How does a protein grip a surface with so few large side chains to hold? This site, on a DUF2807 domain-containing protein from Erythrobacteraceae, consists largely of strands and loops rich in alanine, glycine, serine and threonine, with several methionines and little charge. The binder is a helical miniprotein of 73 residues.

Target sequence: MLKTLFKAIGPVAALAAGVMVAGCDNMNIQIGDSDGVPLAELDMSGPAPTKLVLAGPDTVIVTDGAELDINVSGDDDAVEAMRFSLDDGTLAIMREKGDWKNRAQATVRVTMPAAESVTLAGSGTIEAASLSGDADITIAGSGTMRAAKVDAKDLAVTIAGSGSLEASGKARALELTIAGSGEADMADLKADMAEVTIAGSGDASFASDGDVDASIMGSGSVTVIGRANCTVSSMGSGSLNCRSGTTTKAKKPKAPKAPKAPEAPETPEAPEAPE

Starting binder sequence: PPPDVSPEDLKAFRETIKAYIELVKMIGNEEYVRKLEKILKNADNYGFIQMISIILSGAAEFVRIWKEYRKNQ

The predicted pose of the binder on its target:
Amino acid sequence: MLKTLFKAIGPVAALAAGVMVAGCDNMNIQIGDSDGVPLAELDMSGPAPTKLVLAGPDTVIVTDGAELDINVSGDDDAVEAMRFSLDDGTLAIMREKGDWKNRAQATVRVTMPAAESVTLAGSGTIEAASLSGDADITIAGSGTMRAAKVDAKDLAVTIAGSGSLEASGKARALELTIAGSGEADMADLKADMAEVTIAGSGDASFASDGDVDASIMGSGSVTVIGRANCTVSSMGSGSLNCRSGTTTKAKKPKAPKAPKAPEAPETPEAPEAPE
Amino acid sequence: PPPDVSPEDLKAFRETIKAYIELVKMIGNEEYVRKLEKILKNADNYGFIQMISIILSGAAEFVRIWKEYRKNQ
């Protein structure tokens, strides 16, 4: 069974195996032997990481800087249980095995260069100041991620489960997958082109003036802000809303009449809102 | 449930697997529906990393099946 298949694989290796099954190198999480070490034992003498993984219920706050720096605060039990690995450019942050049910929380503040890959597994929170390059965001579980400045050529976003992403910035190409009930609020992220897959009840929004190809299965929705050329394939009750620009300025409201309340502009109810 | 799984994680996991089941039913892949139903029945038995792996691999497999379905339409 699936449980038996994963028994031979360590916890972090199981995450990497899941990504490899997806067949996407952008989701490849390079995590060695998976238990990590306490912060005091972490060898930080090599180059700064470009990939970040949080596994568990804790909070990670990433700020930009050239040298790797890590500070842990919060509830004493959670702080003592934090484990770290730094291997092949990946900083993985997790808890000591068997202590993940504890409701105590820790905050890990990381200074590092702009990440190319950020993965959130579980119910925790990642706040990342920036992502760049061929960027990847993965949320698996119910956690929350914020990416304040995305400056990517190719951006791949995967939300599997019920997690939430807020992201701002720009990408040349966006590939977005939401499987489950998650949400991607990227209204302040402009993509020159996008390919979107919504499978389930999840919702997504982003800005684009280029080509957008959406596949929607289930009851989820996609909102594209701008003057995109949208193509949708759907099965179920889901929808794609591509807002019109100013060139589709709606018809006049129902014949102008006496001004209303007290002669302020009227509010027409037509599908006319210029974007 | 294993000690590394919170009630919130288990709830989220069940909701995700239920969503996958409904999607695969829409495509008509009964074999995969049965696999997912077995996973849902055993939800209390998976550890945290197993849950994450199942969520991710399930999403990946669904996207693969959906792309094949679209090509054959």

All structures and binding outcomes here are computed, and none has been measured. Each variant mutates the template, meaning the best binder so far.

## Variant 1: A12V

In helix 1, binder A12 grazes target S142 and S162. Does A12V hurt predicted binding?

No, it helps, and this variant becomes the template. V12 rests against target G141, where the lack of a side chain probably leaves room for valine. The binder also shifts on the target, as it does in every variant, here bringing its L56 onto target T138 and loosening its D4 from target W100.

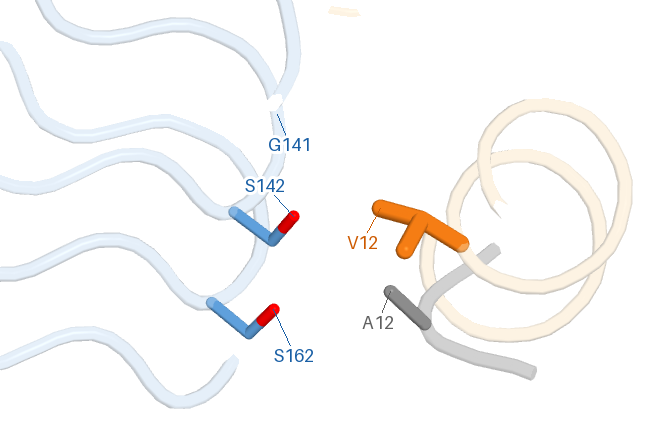
A12V, with the old side chain in gray, the new one in orange, and target G141, S142 and S162 in blue. In every panel, a dashed line is a polar contact in that particular model; the text counts only contacts that most of the models share.

## Variant 2: D4V

Binder D4, in a loop, brushes target G98 and W100. Is predicted binding enhanced by D4V?

No, it is diminished. V4 makes a backbone hydrogen bond to target W100, so the contacts do not explain the loss.

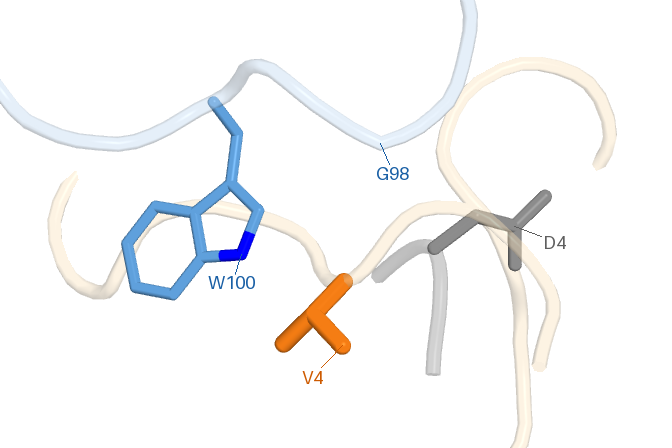
D4V beside target G98 and W100.

## Variant 3: F62P and R70K

In helix 3, binder F62 lies against target A199 and M217, while binder R70 hydrogen-bonds to target S215 near the like charge of target K249. Do F62P and R70K give a stronger binder, a weaker one, or no change?

A weaker binder is predicted. K70 keeps the hydrogen bond, meets target S233 and gains a salt bridge to target D213, but P62 scarcely reaches target M217. Lost packing and proline's tendency to break helices may outweigh the gains.

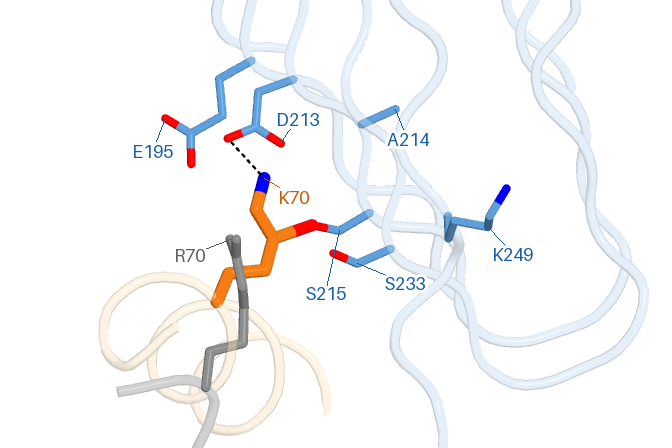
R70K among target E195, D213, S215, S233 and K249.

## Variant 4: I55Y and S57I

Also in helix 3, binder I55 sits on target A160, and binder S57 has no lasting target contact. Do I55Y and S57I compromise predicted binding?

Yes, they do. Y55 spreads over target A140, G141, A160 and G161, while I57 finds no partner. Binder V12 and L56 lose their hold on target G141 and T138, respectively, suggesting that the bulky ring displaces useful packing.

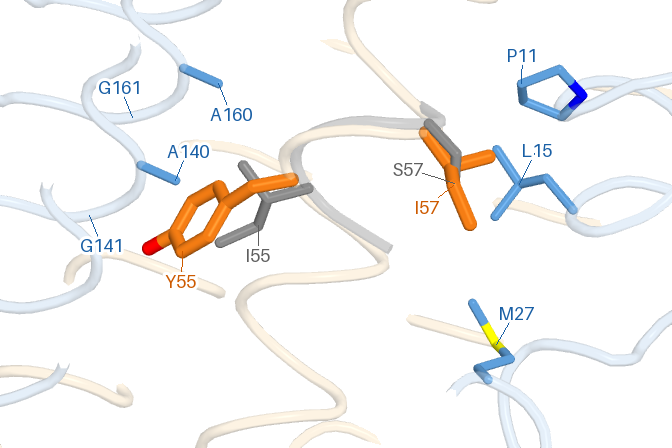
I55Y and S57I with target A140, G141, A160 and G161.

## Variant 5: L23W

Binder L23, in helix 1, covers target A199, G200 and M217. Does L23W hurt binding?

Yes, it hurts predicted binding. W23 keeps target A199 and G200 but trades M217 for G180, and binder Q50 meets target M27. Tryptophan may be too large to fit beside target M217.

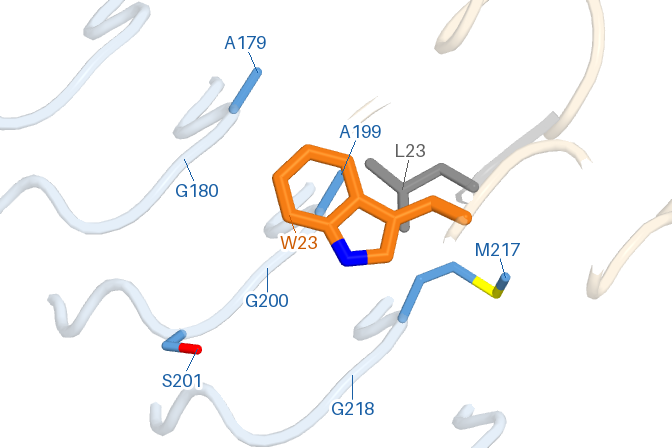
L23W near target G180, A199, G200 and M217.

## Variant 6: I55L and R70K

Binder I55 rests on target A160, and binder R70 hydrogen-bonds to target S215, close to target K249. Is binding enhanced by I55L with R70K?

Yes, predicted binding is enhanced, and both mutations enter the template. L55 only skims target A140, G141 and A160, as K70 does target S215 and S233. Leucine's preference for helices or reduced repulsion from target K249 could contribute, but neither mutation is tested alone.

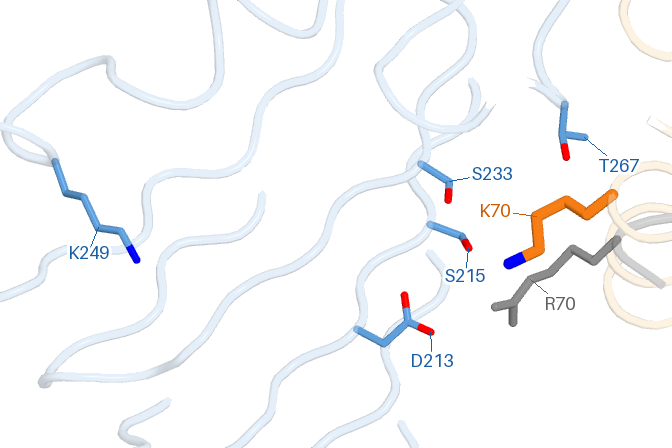
R70K with target D213, S215, S233 and K249.

## Variant 7: D9T

Binder D9, in helix 1, lightly touches target G122 and S123. Where does D9T belong: stronger binder, weaker binder, or no change?

It is predicted to be weaker. T9 has no persistent target contact. The light touch may matter, or aspartate may better stabilize the start of the helix, where negative charge is generally favorable.

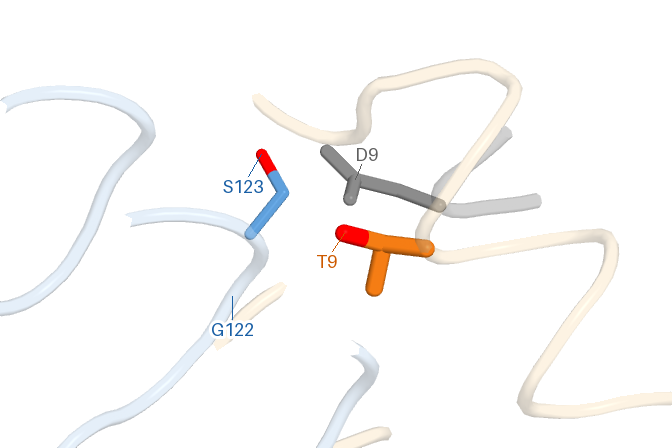
D9T beside target G122 and S123.

## Variant 8: L55R and F62M

Binder L55 skims target A140, G141 and A160, and binder F62 presses on target A199 and M217. Do L55R and F62M compromise binding relative to the template?

Yes, predicted binding falls sharply. R55 skims the same residues and M62 only grazes target A179 and A199, although binder W66 gains target S233. A charge on a nonpolar patch is a plausible cost, but it cannot be separated from the change at 62.

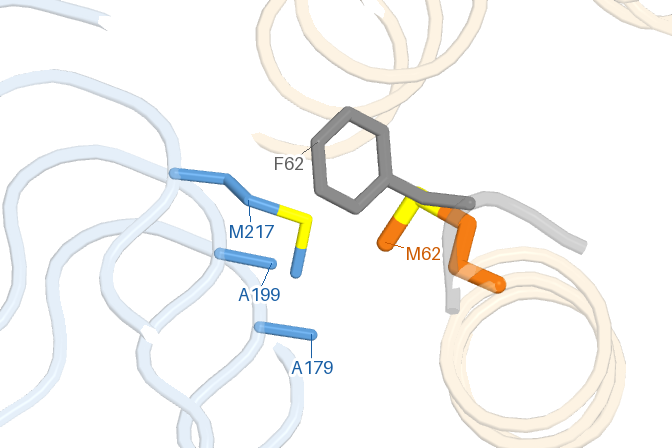
F62M near target A179, A199 and M217.

## Variant 9: F48L and F62A

In helix 3, binder F48 lies on target A121 and G122, and binder F62 on target A199 and M217. Do F48L and F62A hurt predicted binding?

Yes, severely. L48 leans on target W100 instead, and A62 loses steady contact. Removing both rings probably leaves too little nonpolar surface against the target, though each mutation's share is unknown.

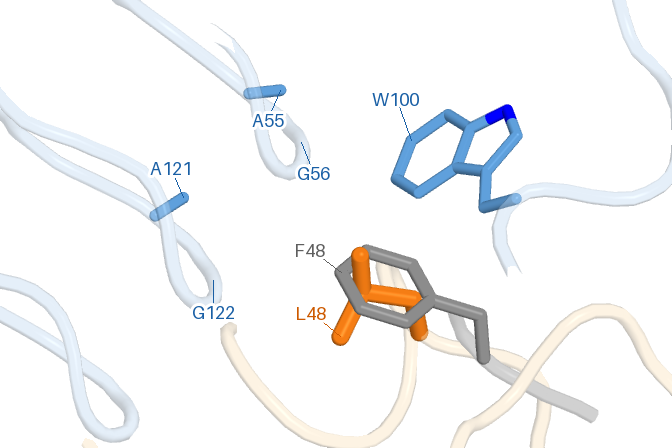
F48L among target A55, W100, A121 and G122.

## Variant 10: D9P and Q73T

Binder D9 brushes target G122 and S123, while Q73, the binder's last residue, has no regular partner. Is predicted binding enhanced by D9P with Q73T?

No, it is greatly diminished. Neither new residue holds a target contact. Losing aspartate may cost what it does in D9T, and proline may also distort helix 1, but Q73T could contribute.

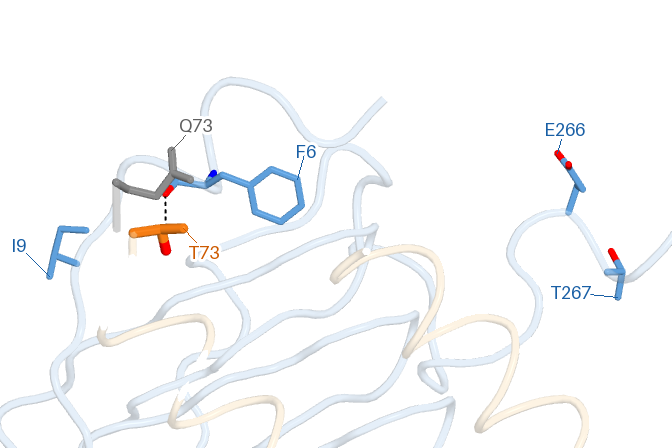
Q73T with target F6, I9, E266 and T267.

## Variant 11: F48G

The ring of binder F48 covers target A121 and G122. Does F48G make the binder stronger, weaker, or no different?

Much weaker, by prediction. G48 makes only glancing contact with target W100. This single mutation shows that the position matters, probably because glycine both removes the ring's packing and loosens the helix.

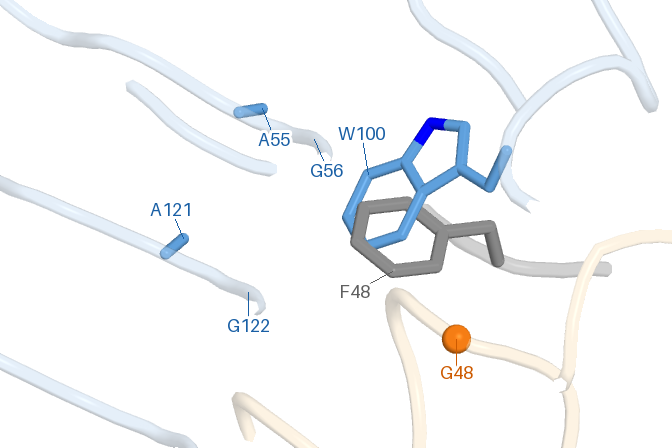
F48G with target A55, W100, A121 and G122.

## Variant 12: L56E

Binder L56, in helix 3, rests on target T138 and A140. Does L56E compromise predicted binding?

Yes, it does. E56 keeps target T138 and meets the target's own V12, but leaves target A140. Glutamate likely pays for shedding water with no positive partner to compensate.

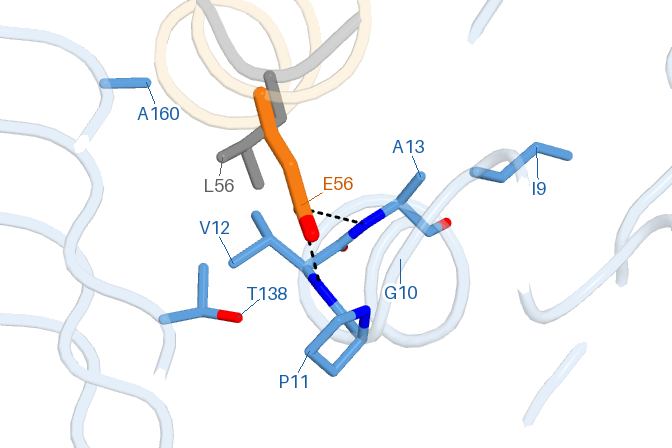
L56E near target V12, T138 and A160.

## Variant 13: M26I and L55Q

Binder M26, in helix 1, lies against target M235, and binder L55 skims target A140, G141 and A160. Do M26I and L55Q hurt binding?

Yes, the predicted loss is large. I26 still meets target M235, and Q55 hydrogen-bonds to the backbone of target A160. That bond may not repay the burial of a polar amide, or isoleucine may fit less well than flexible methionine.

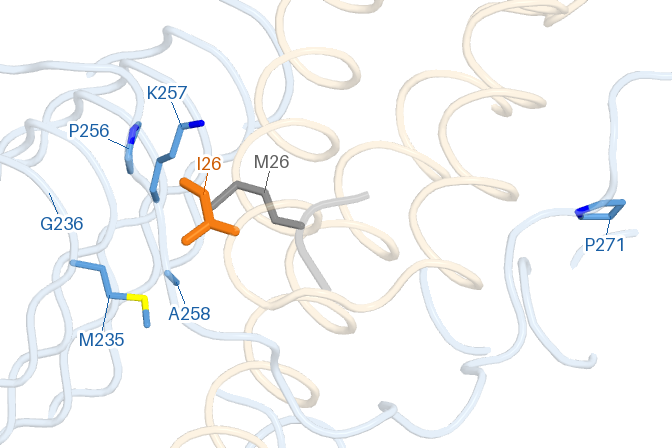
M26I beside target M235 and G236.

## Variant 14: G28L and S53E

Neither binder G28, in a loop, nor binder S53, in helix 3, steadily touches the target. Is binding enhanced by G28L with S53E?

No, predicted binding is essentially unaltered, and the template stays. Binder L23 picks up target G200, but both new side chains remain without partners, which probably explains the tolerance.

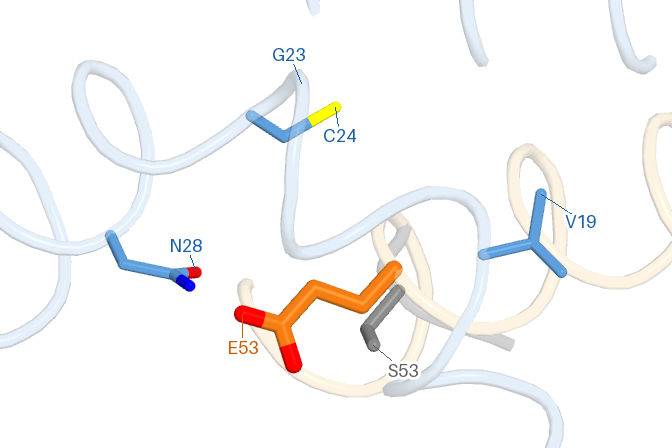
S53E with target V19, G23, C24 and N28.

## Variant 15: L23V and F62I

Binder L23 and F62 both bear on target A199 and M217. Which bin fits L23V with F62I: stronger binder, weaker binder, or no change?

A stronger binder is predicted, and both mutations join the template. V23 keeps both contacts, while I62 touches them lightly. Elsewhere, binder V12 gains target S142, binder I27 target M217, and binder W66 target S233. Smaller nonpolar side chains may let the helices settle more snugly, though the credit belongs to the pair.

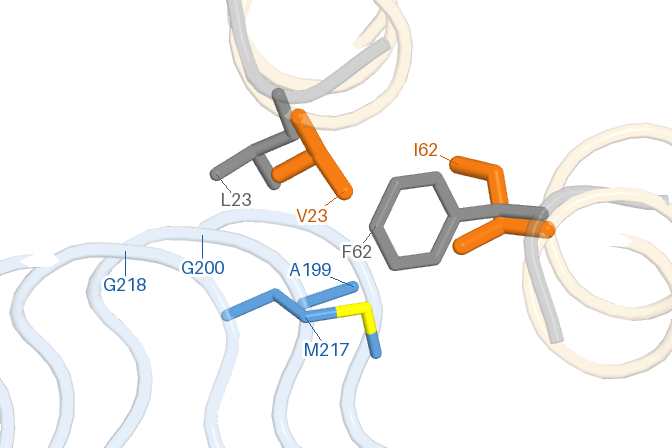
L23V and F62I with target A199, G200, M217 and G218.

## Variant 16: I27L and I49S

Binder I27, in helix 1, contacts target M217, and binder I49, in helix 3, contacts target L15. Do I27L and I49S compromise predicted binding?

No, the variant about matches the template, which is retained. L27 preserves the contact with target M217, while S49 merely brushes target I31. The packing against target L15 appears dispensable.

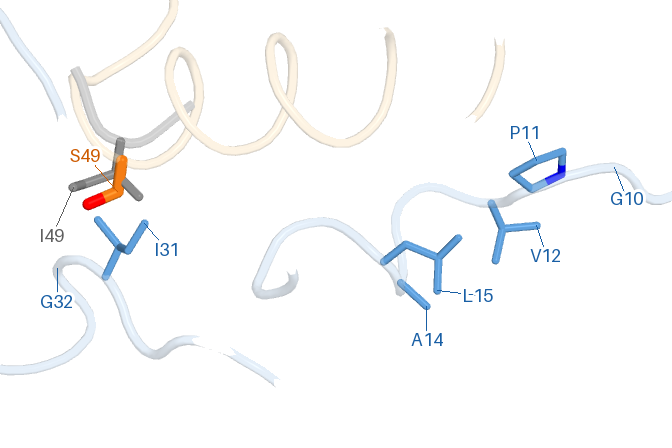
I49S near target L15, I31 and G32.

## Variant 17: I49T

In the template, binder I49 still sits against target L15. Does I49T hurt binding?

No, predicted binding is essentially unchanged, and the mutation is not kept. T49 grazes target I31 and G32, again suggesting that this position can do without a large nonpolar side chain.

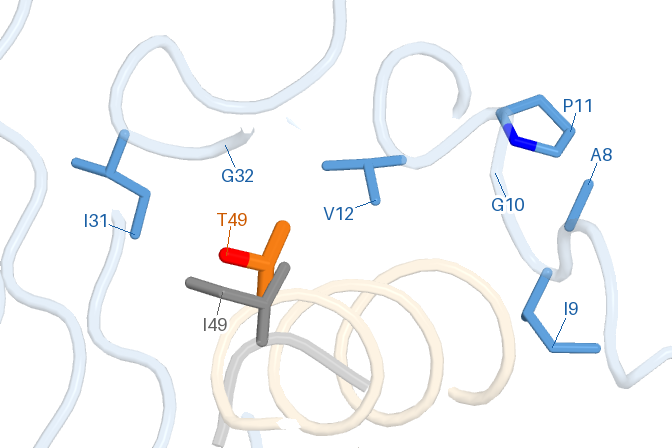
I49T near target V12, I31 and G32.

## The best design

Variant 15 ranks highest, carrying A12V, L23V, I55L, F62I and R70K. Its predicted binding is far better than that of the starting binder, and its interface is modelled with confidence.

Final binder sequence: PPPDVSPEDLKVFRETIKAYIEVVKMIGNEEYVRKLEKILKNADNYGFIQMISILLSGAAEIVRIWKEYKKNQ

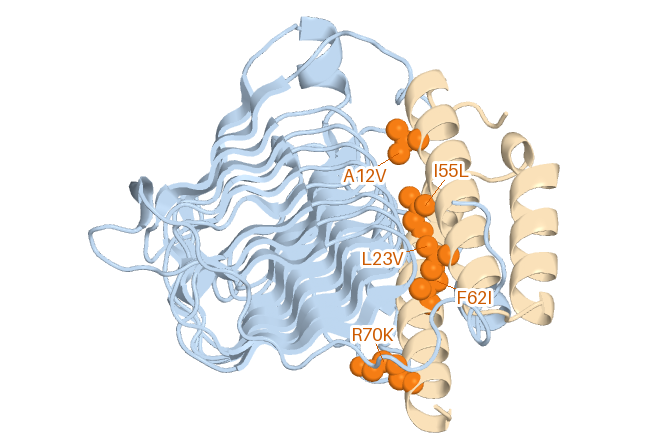
The whole final complex, with the target in pale blue, the binder in pale orange, and side chains that differ from the start as orange spheres.

## What this target wants

The predictions favor nonpolar side chains sized to fit over the target's small residues. In binder helix 1, valine suits position 12, against target G141 and S142. Binder T16 and Y20 cover target G161 and A179, while binder V23, M26 and I27 gather around target A199, M217 and M235.

In helix 3, the predictions favor phenylalanine at 48, over target A55, W100, A121 and G122, and leucine at 56, over target M27, T138 and A140. Medium aliphatic residues do best at binder 55 and 62, and lysine at 70, although that evidence comes from paired mutations. The final model also places binder I52 on target L15, A121 and A140, and binder W66 and Y69 on target M235. Binder W66 hydrogen-bonds to target S215, and binder K67 forms a salt bridge with target E195, but no variant tests these residues.

Binder positions 28, 49 and 53 appear tolerant, whereas the aspartates at 4 and 9 are best kept. The predictions argue against tryptophan at 23, glycine at 48 and glutamate at 56 and, less directly, against proline in the helices and bulky or polar residues at 55. An added hydrogen bond or salt bridge does not by itself ensure better predicted binding.